Q: The target is the chemotaxis sensor kinase CheA from Stigmatella.

Target sequence: MGTKDDEVLQEFLQESRDNLAPFEEGLPRLEGEPPSPQLLMDLYRYIHNVKGACGFLRFGGLETLARAGEELLELARQQRLVLAPGHRAALGALAQTLRQGLERIEATGSEAGADDAELLSRLRKLQEGASPAAPASARAPAPQGRS

Starting binder: MSREEKIRRLLEIVERGARGEEVEPERDVSGVSDALPEEVRDLIVKVFMSEGMSEAEAKFAAYRNQYALDAAAYELDDEELEEVARRLRERLAR

Structure prediction before any mutation:
């Protein structure tokens, strides 16, 4: 059977798709009611996993896109951003764009072949709407270790 | 946790990953993404390769352990992370 590098690439594709599926399924659950902290954490973890895999395998374009989505979700978790339909639509477009990137990698071995600059700009602009970081008074600071 | 204990925790995750283990993080990785510096990541990949993994295998093993590595690295300051890098280089020189 193929080389170990082929096996690793196939595992990357499978695991990335396995993370994108529940990410996409979770996006409609952001409508209607304020999302639970658990839902936001789950969505964060799914996109974080895709970002990490892309980074370690040197798919930097997809990594950059996934990082932007990861950052939006972290802002929402920190209560610095209220997710509106525009944010949910951008996260949906992100998932679709990542899938298309995975298809290009599967077909050619390369993520190249798409211009994702508009989506990246859209995701980054949505981050700019976040309020400043809140002081740690709303949650207990973690104890610092003594040296 | 003492400085030495924090360093040892990160290095133990590296050693377990080098043995093919997938180590679970001790904490939620939210907010700790990218805590592990690129130089330290590169050294970890080299350590995995020194144990017989191909470059692709080593990179994927590092990905599989990214939660645990980032969570441990988050607890370290820049000087402690440089000490981790120094110990990894020493390991590679053996």
């Amino acid at each position: 059977m193929g080389t170990k590098d082929d096996e690793v690439l196939q595992e990357f594709l499978q695991e990335s798709r396995d993370n994108l599926a529940p990410f996409e399924e979770g996006l409609p659950r952001l409508e209607g009611e304020p999302p639970s902290p658990q839902l936001l954490m789950d969505l964060y973890r799914y996109i974080h996993n895709v970002k990490g895999a892309c980074g370690f395998l040197r798919f930097g374009g997809l990594e950059t896109l996934a990082r932007a989505g990861e950052e939006l979700l972290e802002l929402a978790r920190q209560q610095r951003l209220v997710l509106a339909p525009g944010h949910r639509a951008a996260l949906g477009a992100l998932a679709q764009t990542l899938r298309q990137g995975l298809e290009r990698i599967e077909a050619t071995g390369s993520e190249a072949g798409a211009d994702d600059a508009e989506l990246l700009s859209r995701l980054r602009k949505l981050q700019e709407g976040a309020s400043p970081a809140a002081p740690a008074s709303a949650r207990a600071p973690a104890p610092q270790g003594r040296s | 946790m003492s400085r030495e204990e924090k360093i040892r925790r990160l290095l133990e995750i590296v050693e377990r990953g080098a043995r093919g283990e997938e180590v679970e993080p001790e904490r939620d990785v939210s907010g700790v993404s990218d805590a592990l510096p690129e130089e330290v990541r590169d050294l970890i990949v080299k350590v995995f390769m020194s144990e017989g993994m191909s470059e692709a295998e080593a990179k994927f093993a590092a990905y599989r352990n990214q939660y645990a590595l980032d969570a441990a690295a988050y607890e370290l300051d820049d000087e402690e992370l440089e000490e981790v890098a120094r110990r990894l280089r020493e390991r590679l020189a053996r």

A: All structures and binding outcomes here are computed predictions, not measurements.

Q: Does the binder mutant A56R/F60R gain or lose affinity relative to the start?

A: It loses predicted affinity. Two hydrophobic side chains in binder helix 3, one small and one aromatic, become long and positively charged. Neither design has a reliable pose, so contacts cannot explain the loss.

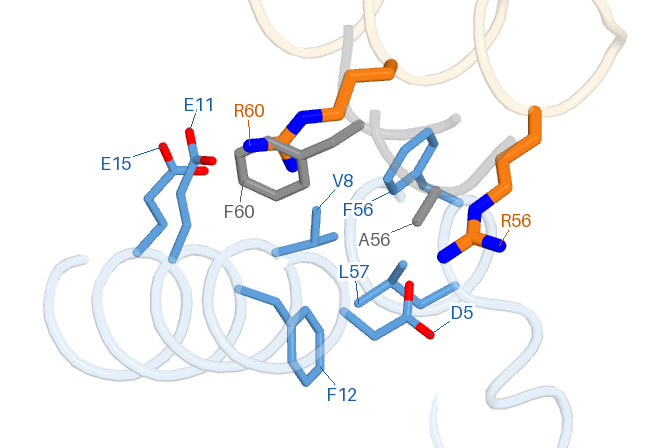
A56R/F60R with target V8, E11, F12 and F56, showing old side chains in gray, new ones in orange and target residues in blue. The close-ups each come from a single predicted structure, whose polar contacts are dashed; a bond that most other predictions lack is treated as absent in the text.

Q: Does R41V/F60H hold the target more tightly?

A: Seemingly not; its modelled grip loosens. Valine removes a positive charge from binder helix 2, and histidine puts a smaller, more polar ring in helix 3. The pose remains uncertain.

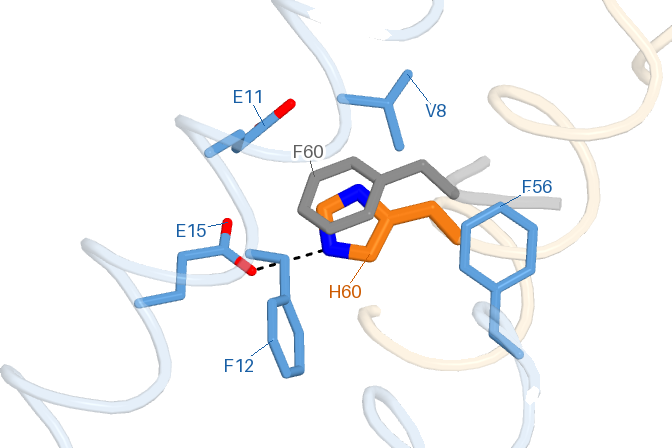
F60H with target V8, E11, F12 and E15.

Q: Would you expect A56H/Q66H to help the binder engage?

A: No, it is predicted to hinder engagement. Imidazole rings replace a methyl group and an amide in binder helix 3, with no dependable contacts to interpret.

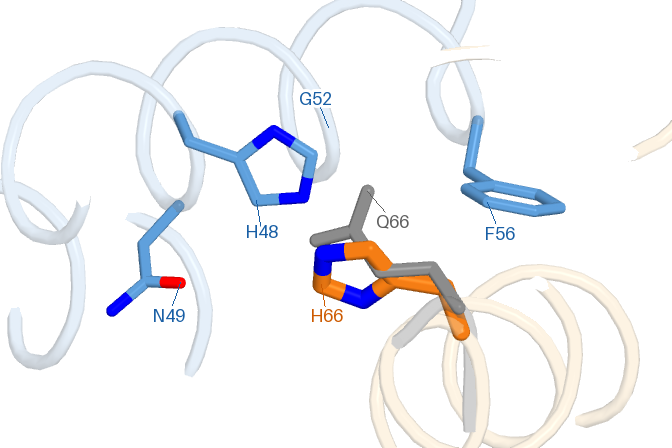
Q66H with target H48, N49, G52 and F56.

Q: Which binds more tightly, Y63F or the start?

A: The start, by prediction. This mutation in binder helix 3 removes only a hydroxyl, which suggests the group is useful, though the uncertain pose cannot identify a partner.

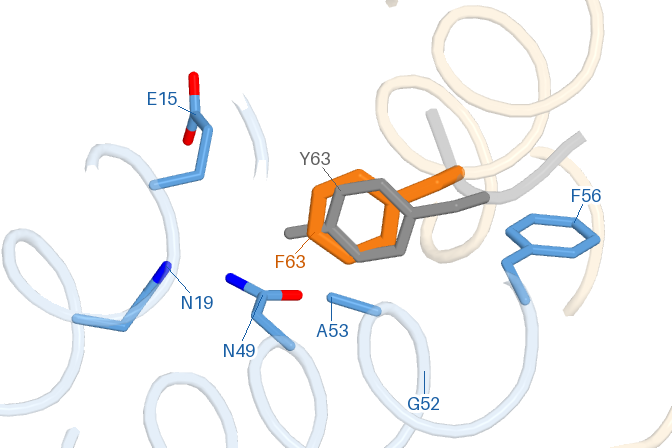
Y63F with target E15, N19, N49 and F56.

Q: What does R41M do to the interaction?

A: It loosens the predicted interaction. Methionine keeps a flexible chain in binder helix 2 but is neutral. Charge may therefore matter here, although neither design docks convincingly.

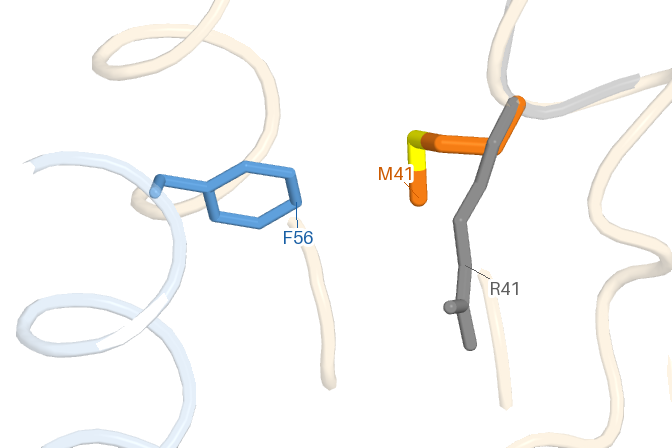
R41M with target F56, the old binder laid onto the new pose.

Q: Does S30K/F60D leave binding intact?

A: No, it impairs predicted binding. A binder loop gains a positive charge, while helix 3 trades an aromatic ring for a short acid. Without a settled pose, the cause is unclear.

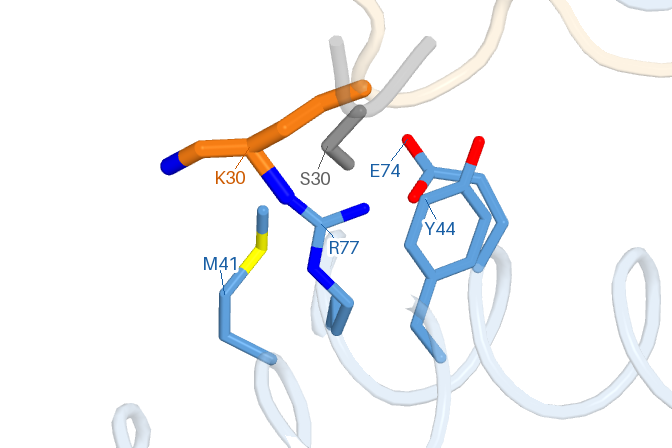
S30K with target M41, Y44, E74 and R77.

Q: Does S30P/A56L gain or lose affinity?

A: Neither; predicted affinity is about the same, and the mutations are not kept. Proline restricts the binder loop and leucine adds hydrophobic bulk to helix 3, but the placement stays unresolved.

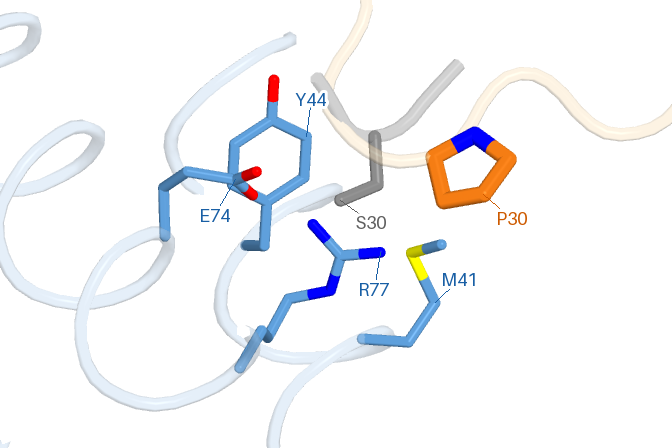
S30P with target M41, Y44, E74 and R77.

Q: Does D28N/G31Q grip more tightly?

A: Seemingly not; the computed grip weakens, and the start remains the best design so far. The binder loop gives up a negative charge and a flexible glycine, again without trustworthy contacts to explain the result.

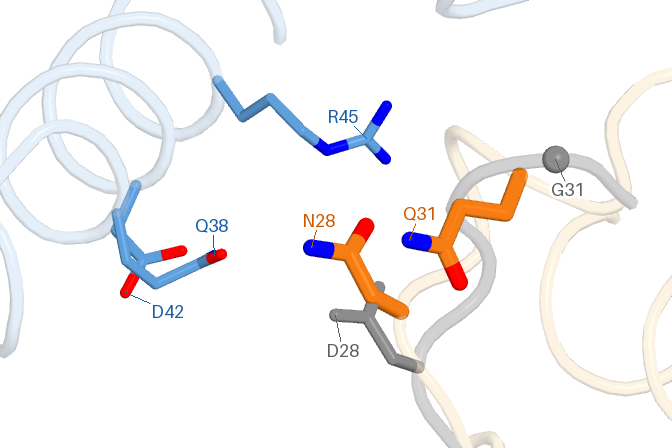
D28N/G31Q with target Q38, D42 and R45, the old binder laid onto the new pose.

Q: Should D70E help the binder engage?

A: Yes, it is predicted to help greatly, and this mutant becomes the best design so far. The complex now has a well-defined pose, in which E70 on binder helix 3 hydrogen-bonds to target H48. Glutamate keeps aspartate's charge and adds one methylene, so the likely benefit is reach.

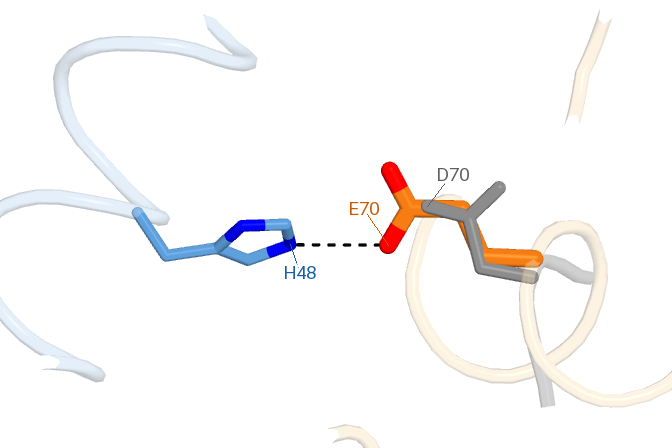
D70E with target H48.

Q: With D70E carried forward, which binds more tightly, the F60Y mutant or the best design so far?

A: The best design so far, in the predictions. Binder F60 rests against target V8, E11, F12 and E15. Tyrosine keeps the first three contacts and hydrogen-bonds to E15, while binder Y63 gains packing against that same glutamate. The new bond may not repay the cost of taking polar groups out of water.

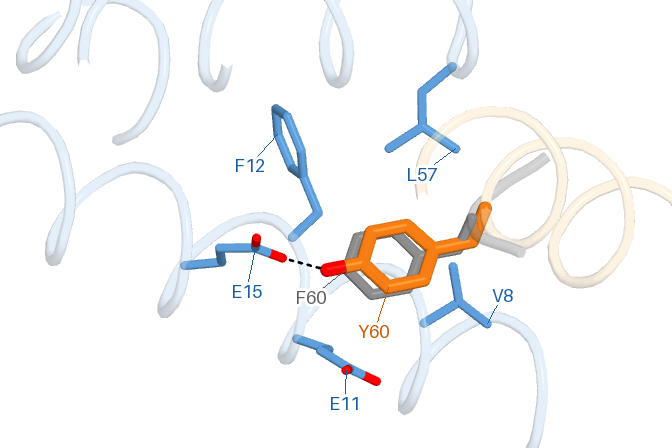
F60Y with target V8, E11, F12 and E15.

Q: How does R41L/F60R affect the interaction?

A: It loosens the predicted interaction sharply, and no reliable pose survives. Beforehand, binder R41 lies against target F56 and forms a salt bridge with target E63, while binder F60 covers the patch around target V8 and F12. Removing the first site's charge or putting charge on that partly hydrophobic patch could each hurt; this mutant cannot separate them.

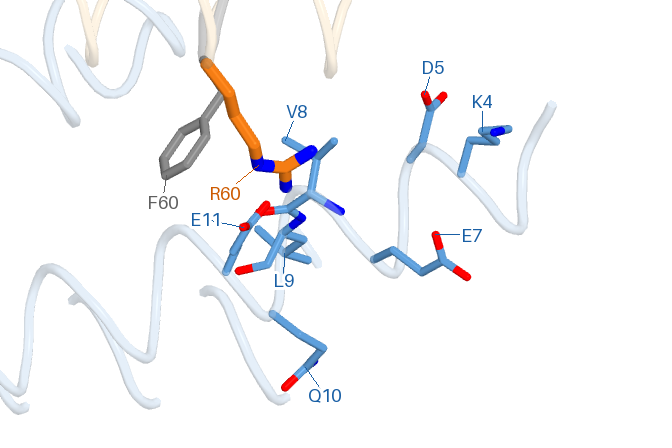
F60R with target K4, D5, V8 and E11, the mutant laid onto the earlier design's pose.

Q: Does R41H leave binding intact?

A: No, predicted binding is severely impaired, and the pose becomes uncertain. Histidine is shorter and stiffer than arginine, and mostly neutral. The site beside target F56 and E63 seems to prefer a long, positive side chain.

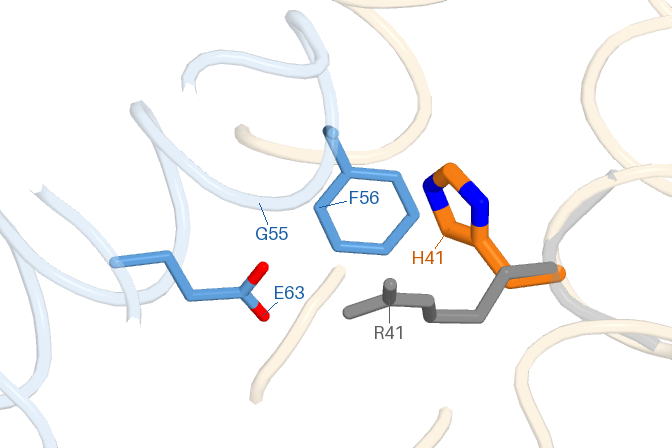
R41H with target G55, F56 and E63, the mutant laid onto the earlier design's pose.

Q: Does D28P/K59R gain or lose affinity?

A: It gains predicted affinity, and both mutations are kept. In binder helix 3, K59 contacts target F56 and L57. Arginine retains both, hydrogen-bonds to the backbone of target F56 and packs against target R58 despite their like charges.

In the binder loop, D28 gives up a salt bridge with target R45, and proline makes no lasting target contact. Arginine's broad guanidinium group may outweigh that loss, or proline may usefully stiffen the loop, but neither mutation is tested alone.

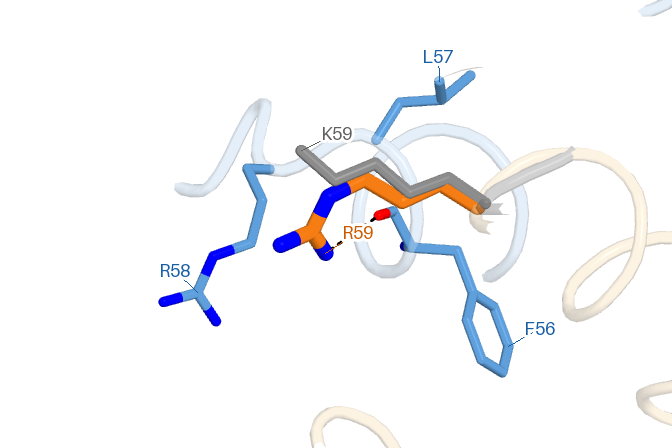
K59R with target F56, L57 and R58.

Q: Does S33A/R41Y hold on more tightly?

A: Seemingly not; its modelled grip is far looser, so it is set aside. Binder loop residue S33 hydrogen-bonds to target K51 and E70, whereas alanine, lacking the hydroxyl, only grazes target H48 and Q144. Binder Y41 still meets target F56 but cannot form the salt bridge with target E63.

The pose shifts, and binder E38 and D42 lose their salt bridges with target R58. Binder D34 moves away from the like charge of target E71, apparently too little compensation. Either mutation could be responsible.

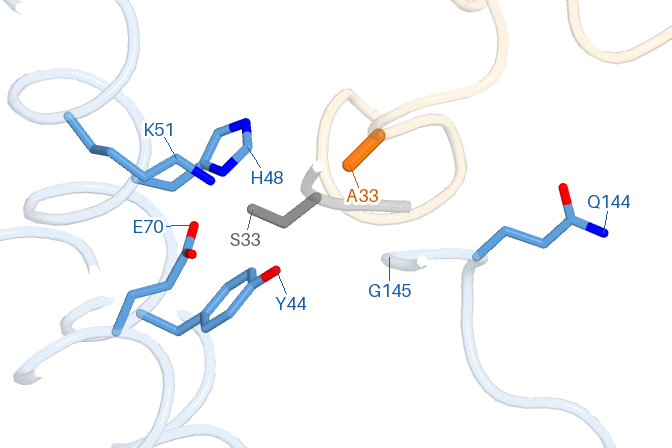
S33A with target H48, K51, E70 and Q144.

Q: Would you expect R41K/F60M to help engagement?

A: Yes, it is predicted to help, and both mutations are kept. Binder K41 preserves the positive charge and the contact with target F56, though not the salt bridge with target E63, so that bridge appears dispensable. Binder M60 covers target V8, E11 and F12, as phenylalanine does just before the change.

Elsewhere, binder E38 approaches the like charge of target E63, binder E57 leaves target K4, and binder Y63 loses a hydrogen bond to target E15. These contacts do not explain the gain. Flexible methionine may fit its patch better, but neither mutation can take sole credit.

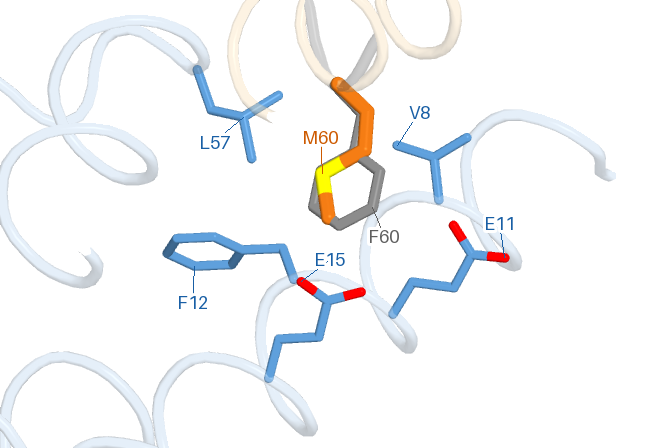
F60M with target V8, E11, F12 and E15.

Q: Which design is best overall?

A: The one carrying D28P/R41K/K59R/F60M/D70E, which has a confidently modelled interface and far better predicted binding than the start.

Its sequence: MSREEKIRRLLEIVERGARGEEVEPERPVSGVSDALPEEVKDLIVKVFMSEGMSEAEARMAAYRNQYALEAAAYELDDEELEEVARRLRERLAR

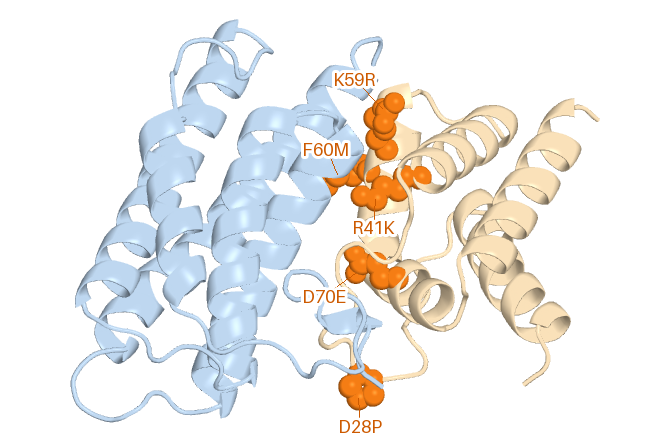
The final complex, with the target pale blue, the binder pale orange and side chains that differ from the start as orange spheres.

Q: What does this target want from a binder?

A: The predictions favor an interface built on binder helix 3. The clearest preference is glutamate at binder position 70, long enough to reach target H48. Binder position 60 suits a nonpolar side chain over target V8 and F12. Binder K41, R59, A62 and Y63 surround target F56, with long, positive side chains favored at 41 and 59, and tyrosine over phenylalanine at 63.

Polar contacts border this packing. Binder S33 hydrogen-bonds to target K51 and E70, while salt bridges join binder D34 to target K51 and R67, binder D42 to target R58, and binder R64 to target E11 and E15. None of these binder residues is tested on its own.

In the binder, the predictions argue against aspartate at 70, neutral residues at 41 and tyrosine at 60. Histidine or a charge at 60 and alanine at 33 also look unfavorable, though that evidence comes only from paired mutations.